Target, a phage antirepressor KilAC domain-containing protein from Gammaproteobacteria: PKAPKAAFVDHYVDVGTSKSLRETAKILKMPEKAMIERLIEDRLLFRQSGKLLPFASEKVKPLFTVKTGTAECGHNYTQTRVTAEGMRFIAEQYATELML

Starting binder, a nanobody: QVKLEESGGGLVQAGRSLRLSCAASEHDDSILYLGWFRQAPGKERESVAVINLVIDRASYADSVKGRFTISRDNAKKTLYLQMNSLKPEDTAVYYCAASYSYSREPDSWGQGTQVTVSS

Predicted complex (target, then binder):
């Protein structure tokens, strides 16, 4: 099936309240690039093979989830998303500094 | 939860310095925020300086920026507050506190140490 619930939604269903990094920046009214650069600088996220991934430490894990699945073309993908706690953390630590 | 004990308070003249210490009973990697609060007579307790231990970033109340410095010594399990250029309005009971949640609401408090700044 083209959009099978299992293939797309294994992690997606578990994080239904999570937001993409772009959605997070939009909601918090922060420049997306600046937000991401700051998250990398503070070692919450890192780049690996062109992907943004969260560090695996116990303090970082609750802030993000990682959505995985298989696209229609059959390729696997990985997307880091922001949990409700992550949203609150980013707003409190960065939004007043990076707003606009 | 960690037990916290403050020390280093006292009477000091305005313009002078004082260093507060907060000893933790144990090393606890679950602590997310560690910091200092103060309460002046007739006022509500307020945040003074906080270390966000997720990103190792210190934040300060506007009234103390440039004068106070928060730091910690992991080997000694001790949090410090260096208070320079003290003013009479800094007079308060100072509390060390730790939070285990991202809401930053403290879960553990010390007993408090009195700081009195005379002119």
């Amino acid at each position: 099936p083209k959009a099978p619930k299992a293939a797309f939604v294994d992690h997606y269903v578990d994080v239904g309240t999570s937001k993409s990094l772009r959605e997070t920046a939009k909601i918090l009214k922060m420049p997306e690039k600046a937000m991401i650069e700051r998250l990398i600088e503070d070692r919450l996220l890192f780049r690996q093979s062109g992907k943004l991934l969260p560090f695996a430490s116990e303090k970082v894990k609750p802030l993000f989830t990682v959505k995985t699945g298989t696209a229609e073309c059959g390729h696997n993908y990985t997307q880091t998303r922001v949990t409700a706690e992550g949203m609150r953390f980013i707003a409190e630590q960065y939004a007043t500094e990076l707003m606009l | 939860q960690v037990k916290l004990e403050e020390s280093g308070g006292g009477l000091v003249q305005a313009g002078r310095s004082l260093r507060l210490s907060c000893a933790a009973s144990e090393h606890d990697d679950s602590i997310l925020y560690l910091g200092w609060f103060r309460q002046a007579p007739g006022k509500e307790r307020e945040s003074v300086a906080v270390i966000n231990l997720v990103i190792d970033r210190a934040s300060y109340a506007d009234s103390v920026k440039g004068r106070f410095t928060i730091s910690r010594d992991n080997a000694k399990k001790t949090l410090y507050l260096q208070m320079n250029s003290l003013k009479p309005e800094d007079t308060a009971v100072y509390y060390c506190a730790a939070s285990y949640s991202y809401s930053r609401e403290p879960d553990s408090w010390g007993q408090g140490t009195q700081v009195t700044v005379s002119s």

The site on the target is mostly helical. It combines hydrophobic residues (Leu44, Pro62, Leu63, Phe89) with charged and polar ones (Arg38, Asp42, Lys59, Glu85, Arg88, Glu92, Gln93). All structures and binding effects described here are computed, and none has been measured. Residues are numbered sequentially along each chain, not by an antibody scheme.

Q: In the starting binder, Tyr33 grazes the target's Phe89, Glu92 and Gln93, and Ile55 rests against its Asp42, Leu44 and Phe89. Binder Tyr102 hydrogen-bonds to the target's Lys59 backbone and lies against its Pro62, Leu63 and Glu85. What do Y33V, I55V and Y102Q do?

A: The modelled interaction gets weaker, and no reliable binding pose emerges. All three side chains shrink, which may leave the hydrophobic surface poorly covered. The starting design remains the current lead.

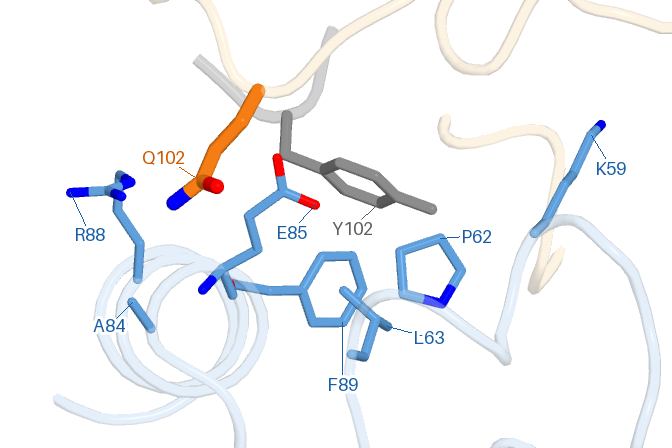
Y102Q among target Lys59, Pro62, Leu63 and Glu85, with the old side chain gray, the new one orange and target residues blue. Only one of the repeated predictions is pictured each time, with dashes for its possible hydrogen bonds; only those that persist from model to model count as bonds in the text.

Q: Binder Ile31, in CDR1, makes a backbone hydrogen bond to target Lys59. What happens with I31D?

A: The modelled interaction gets much stronger, and this design becomes the current lead. Asp31 keeps the same backbone bond, so the contacts do not explain the gain. Longer-range attraction to the target's lysine is one possibility.

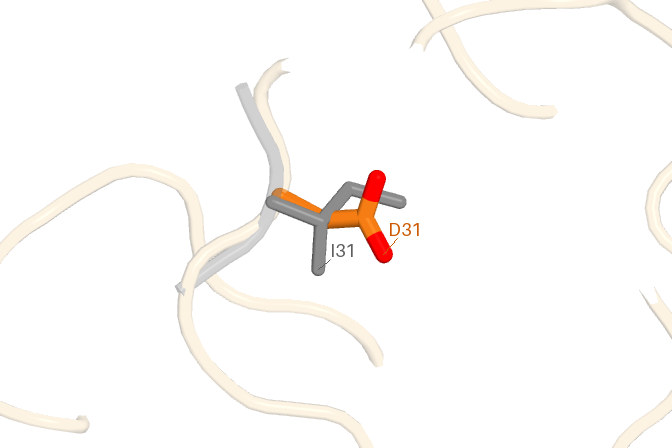
I31D, with no target residue near enough to be drawn.

Q: Binder Tyr33 brushes target Phe89 and Gln93, while binder Arg57 forms a salt bridge with target Asp42, close to the like-charged Arg38. Binder Tyr102 now adds target Phe89 to its earlier partners. How do Y33H, R57Y and Y102F fare?

A: They make the modelled interaction much weaker, and the binder cannot be placed with confidence. Losing the hydroxyl at position 102 might matter, but the three effects cannot be separated.

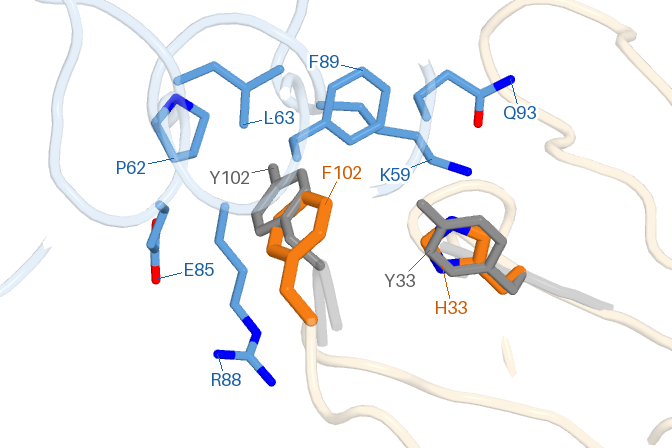
Y102F and Y33H near target Lys59, Pro62, Phe89 and Gln93.

Q: Binder Asp31 has its backbone bond to target Lys59, and binder Tyr33 only skims target Phe89 and Gln93. In CDR3, Arg104 just reaches target Glu92. What follows from D31I, Y33K and R104G?

A: A much stronger modelled interaction makes this the current lead, with all three replacements carried forward. The binder's Lys33 forms a salt bridge with target Glu92, its Gly104 makes a backbone hydrogen bond to that glutamate, and its Ser103 settles against it too. Binder Tyr102 now also leans on target Lys59, which the restored Ile31 hardly touches.

The lysine supplies a complementary charge, and glycine may let CDR3 approach more closely. This convergence on one glutamate probably drives the gain, though no single replacement can take the credit.

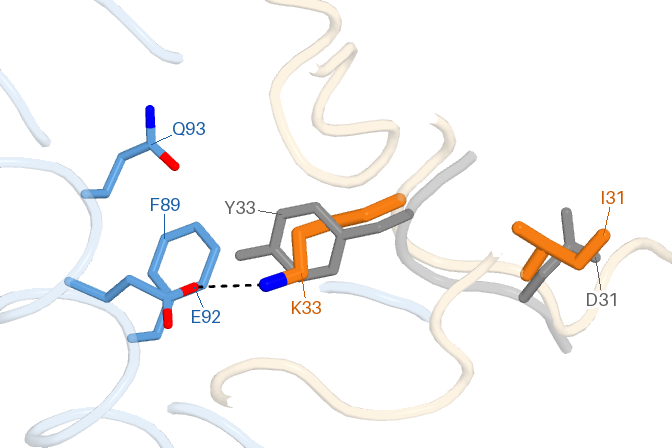
Y33K and D31I with target Phe89, Glu92 and Gln93.

Q: Binder Arg57, in CDR2, pairs with target Asp42 while sitting near target Arg38. What does R57S change?

A: The modelled interaction stays about the same, and the current lead keeps its arginine. Ser57 has no steady target contact, binder Ile55 loses target Phe89, and binder Asp29 gains a backbone hydrogen bond to target Lys59. Removing an attraction and a repulsion together may roughly cancel out.

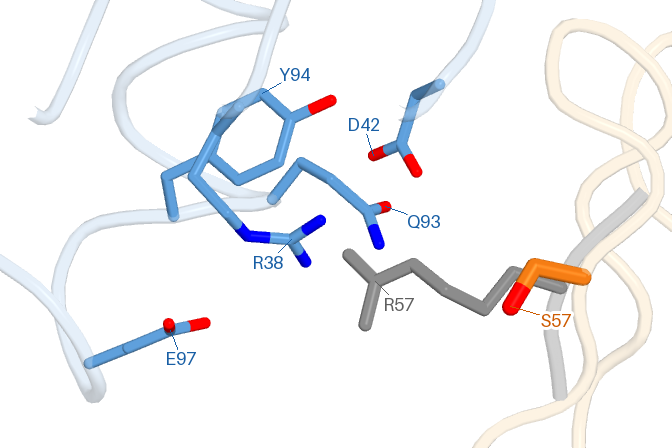
R57S beside target Arg38, Asp42 and Gln93.

Q: Binder Ile31 grazes target Lys59, and binder Asn52 rests on target Phe89 and hydrogen-bonds to Gln93. Binder Ile55 fits against target Asp42, Leu44, Phe89 and Gln93. What about I31S, N52D and I55V?

A: The modelled interaction gets far weaker, with no dependable pose. Aspartate may be costly beside an aromatic ring, and valine may be too short to fill the isoleucine's place.

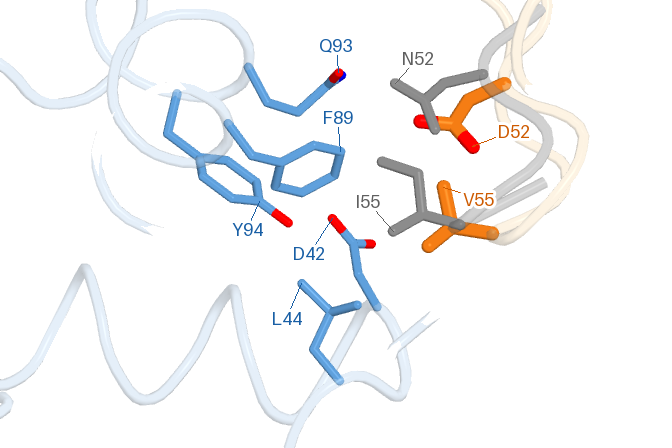
I55V and N52D with target Asp42, Leu44, Phe89 and Gln93.

Q: Binder Val54 touches target Lys59 and Phe89, as does binder Tyr102, while binder Ser103 lies against target Arg88 and Glu92. What comes of V54N, Y102N and S103E?

A: This design's modelled interaction is much weaker, and its pose is uncertain. Two polar amides probably cover the nonpolar surface poorly, and the new glutamate may be repelled by the target's nearby acids.

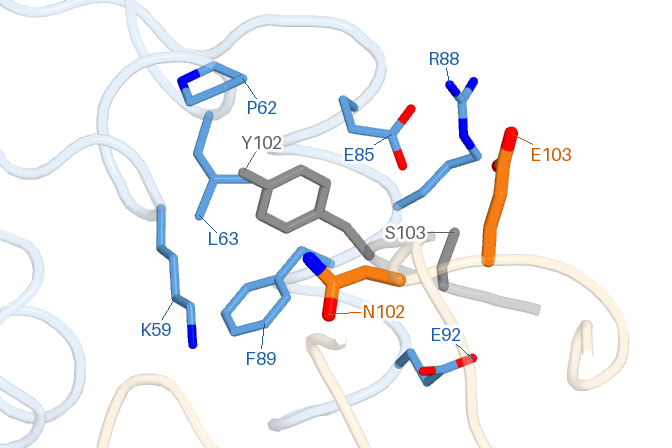
Y102N and S103E near target Lys59, Glu85, Arg88 and Glu92.

Q: Binder Ile55 nestles among target Asp42, Leu44, Phe89 and Gln93. What is the effect of I55Y alone?

A: The modelled interaction weakens sharply, and no convincing pose remains. A space that suits a branched aliphatic side chain is probably too tight for a tyrosine ring.

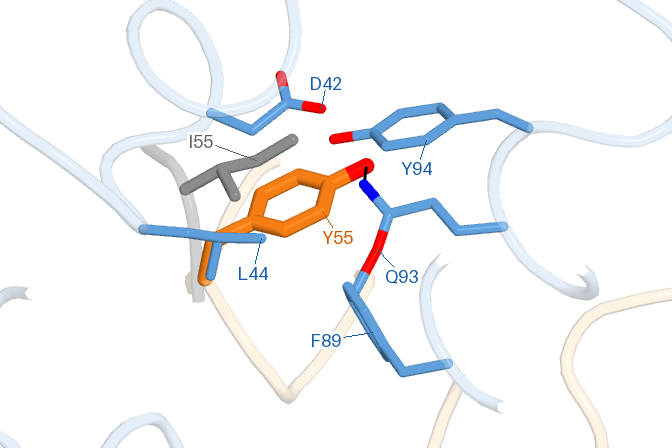
I55Y with target Asp42, Leu44, Phe89 and Gln93.

Q: Binder Arg57 pairs with target Asp42, binder Tyr102 covers the patch around target Pro62 and Leu63, and binder Ser103 meets target Arg88 and Glu92. Where do R57N, Y102A and S103N take the design?

A: They give a much weaker modelled interaction without a trustworthy pose. Since serine is tolerated at position 57, the lost tyrosine ring is a likelier cause than the lost arginine, although Asn103 may contribute.

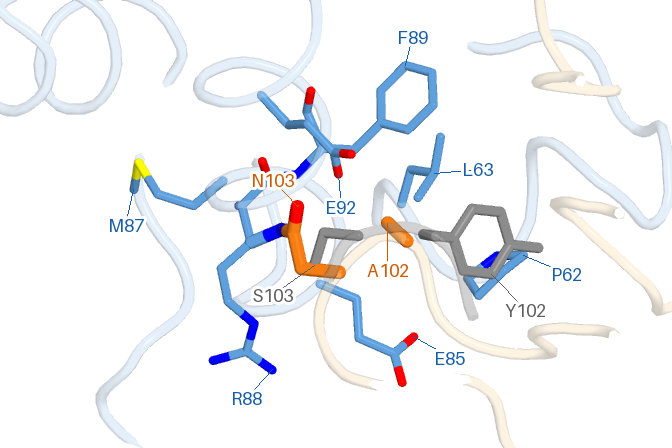
Y102A and S103N near target Pro62, Leu63, Arg88 and Glu92.

Q: Target Lys59 has binder Leu32 against it and binder Leu53 just within reach. Binder Asn52 contacts target Phe89 and Gln93. What do L32F, N52L and L53Q bring?

A: The modelled interaction becomes far weaker, and the binder's placement is unclear. Leucine cannot reproduce the asparagine's side-chain hydrogen bonding, and phenylalanine may crowd the target's lysine.

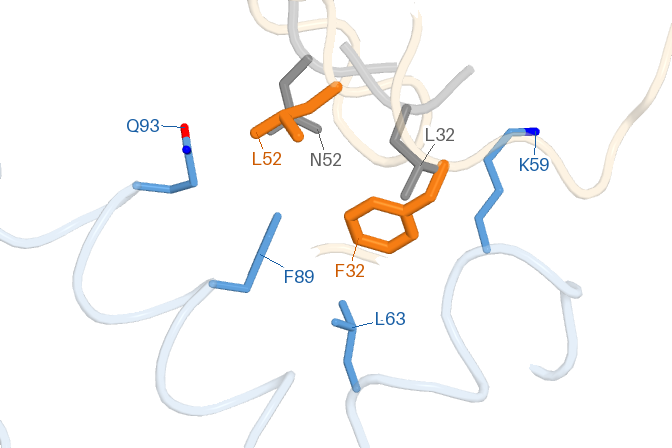
L32F and N52L with target Lys59, Leu63, Phe89 and Gln93.

Q: The binder's Asn52, Arg57 and Tyr102 make polar contacts with the target's Gln93, Asp42 and Lys59 backbone, respectively. How does a design with N52H, R57M and Y102V compare?

A: Its modelled interaction is much weaker than the current lead's, and no pose is well supported. Disturbing these polar links while removing the tyrosine's broad ring probably costs too much at once.

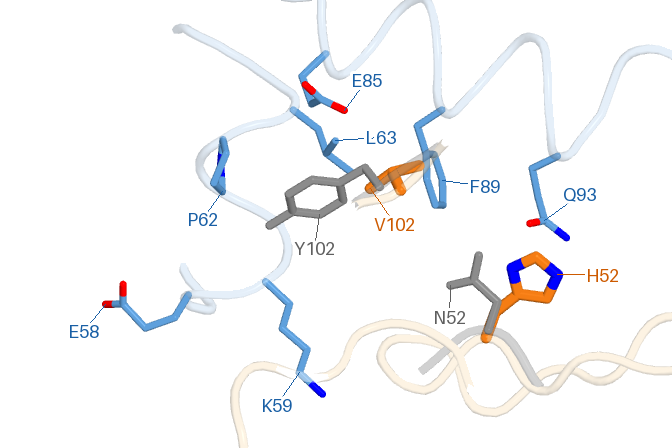
Y102V and N52H near target Lys59, Leu63, Phe89 and Gln93.

Q: Binder Leu32, in CDR1, leans on target Lys59. What does L32Y do by itself?

A: It leaves the modelled interaction much weaker. Tyr32 still meets the lysine, binder Asp29 gains a backbone bond to it, and binder Asn52 presses against target Gln93. However, binder Tyr102 loses its close fit with target Lys59 and Pro62, and binder Ser103 loses target Arg88. The larger ring in CDR1 seems to unseat CDR3.

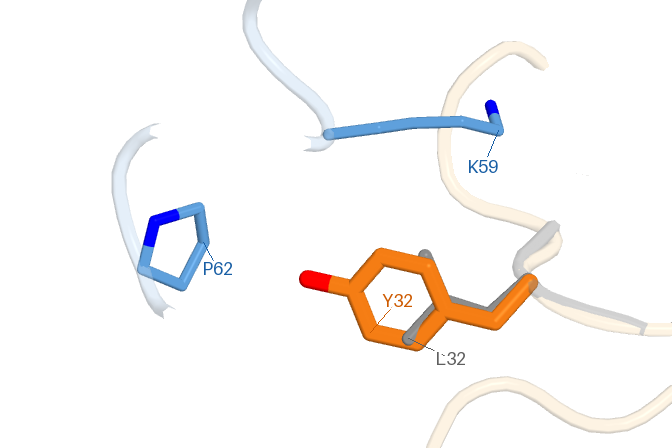
L32Y beside target Lys59 and Pro62.

Q: Binder Leu53 skims target Lys59, binder Val54 touches that lysine and target Phe89, and binder Ser103 meets target Arg88 and Glu92. What results from L53T, V54W and S103N?

A: The modelled interaction gets much weaker, leaving no reliable pose. Tryptophan may be too bulky for the valine's place, though either of the other replacements could share the blame.

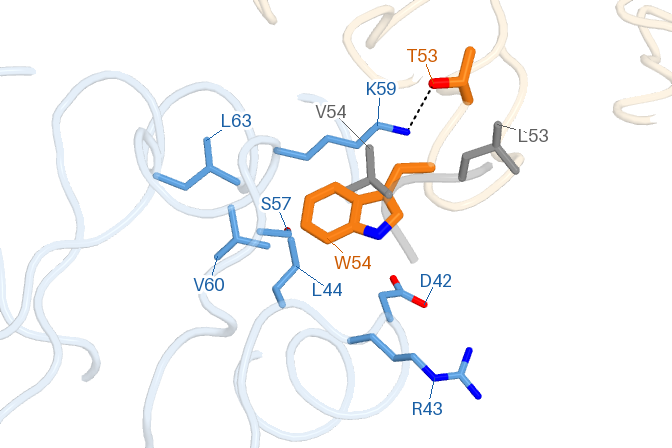
V54W and L53T with target Asp42, Leu44, Lys59 and Leu63.

Q: Binder Ser103 sits against target Arg88 and Glu92. How does S103D turn out?

A: The modelled interaction gets weaker. Asp103 keeps both contacts and forms a salt bridge with target Arg88, while binder Asp29 gains a backbone bond to target Lys59. But the new carboxylate also lies near target Glu85, and repulsion in this acidic neighbourhood may outweigh the added bridge.

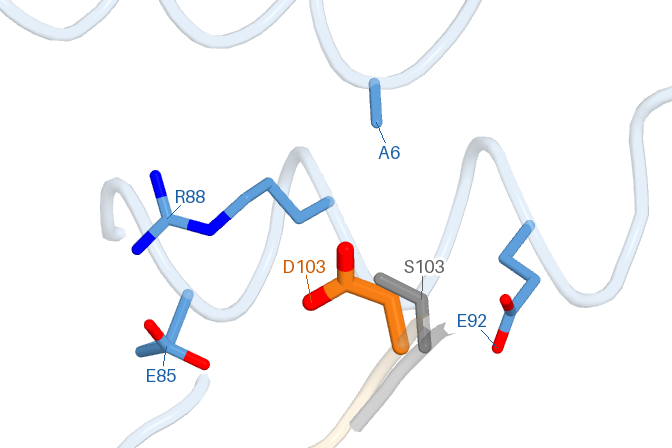
S103D among target Glu85, Arg88 and Glu92.

Q: The binder's Val54 and Tyr102 both contact target Lys59 and Phe89, and its Leu53 grazes the lysine. What happens with L53F, V54P and Y102K?

A: A far weaker modelled interaction follows, with the pose unresolved. Proline may distort CDR2, and a flexible, charged lysine is probably a poor substitute for a flat ring on a largely hydrophobic patch.

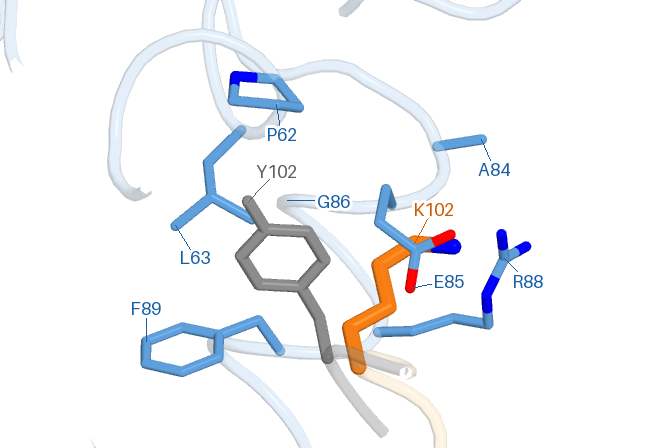
Y102K near target Pro62, Leu63, Glu85 and Phe89.

Q: Binder Asp29 lightly touches target Lys59, binder Leu32 rests against it, and binder Asn52 engages target Phe89 and Gln93. What is the effect of D29K, L32A and N52K?

A: The modelled interaction weakens greatly, and the binder finds no clear position. Alanine offers less surface to the target's lysine, Lys29 may repel it, and Lys52 may be too long for the asparagine's place.

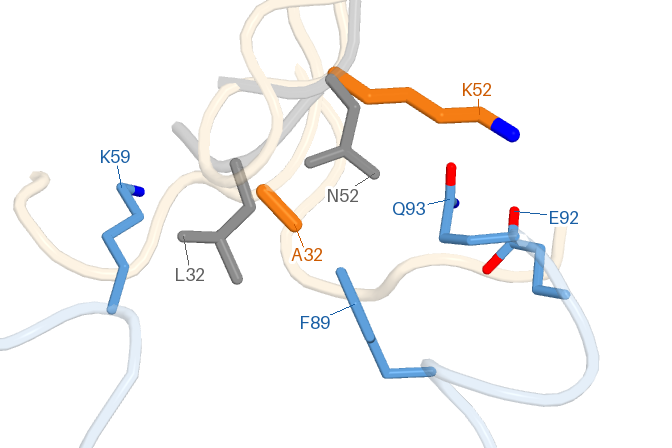
N52K and L32A with target Lys59, Phe89, Glu92 and Gln93.

Q: Binder Leu53 makes only glancing contact with target Lys59. What does L53V do?

A: The modelled interaction gets much weaker. Val53 touches the lysine just as lightly, so the contacts offer no explanation. The leucine might help hold CDR2 in shape.

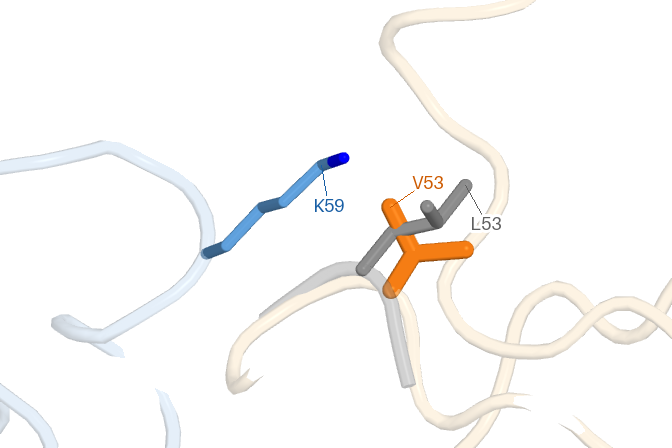
L53V beside target Lys59.

Q: Binder Tyr102 hydrogen-bonds to the target's Lys59 backbone and lies against that residue and target Pro62, Leu63, Glu85 and Phe89. How does Y102H fare?

A: The modelled interaction is much weaker. His102 keeps only target Leu63, binder Asn52 loses target Phe89 and Gln93, and binder Ser103 loses target Glu92. The smaller, more polar ring apparently cannot span the patch, and the wider interface loosens.

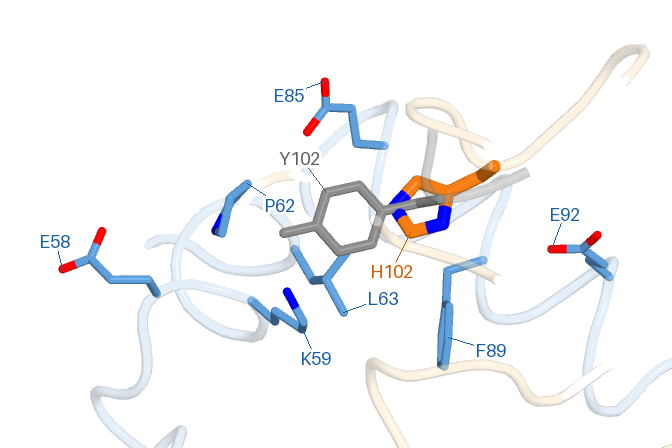
Y102H among target Lys59, Pro62, Leu63, Glu85 and Phe89.

The best design overall differs from the start by Y33K and R104G. Its modelled interaction is much stronger, and its interface is predicted with moderate confidence.

Its sequence: QVKLEESGGGLVQAGRSLRLSCAASEHDDSILKLGWFRQAPGKERESVAVINLVIDRASYADSVKGRFTISRDNAKKTLYLQMNSLKPEDTAVYYCAASYSYSGEPDSWGQGTQVTVSS

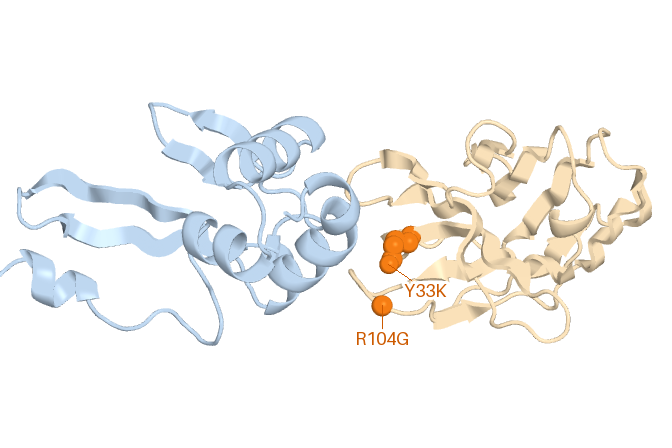
The whole final complex, with the target pale blue, the binder pale orange and the side chains that differ from the start as orange spheres.

For this target, the predictions favor a binder that covers the surface around target Phe89 and Lys59 while engaging target Glu92. On the binder, that means tyrosine at 102 for its ring and hydrogen bond, aliphatic Leu32, Val54 and Ile55 for a close fit, and a small neutral amide at 52 facing target Gln93. Binder Lys33 and Gly104, favored as a pair, join the small, uncharged Ser103 around the target's glutamate.

Binder position 57 accepts serine with little predicted change. Aspartate at 31 helps in the starting design but is untested alongside Lys33 and Gly104. The predictions argue against tyrosine's bulk at 32 or 55, a smaller ring at 102, a negative charge at 103, and shortening Leu53, even though it scarcely touches the target.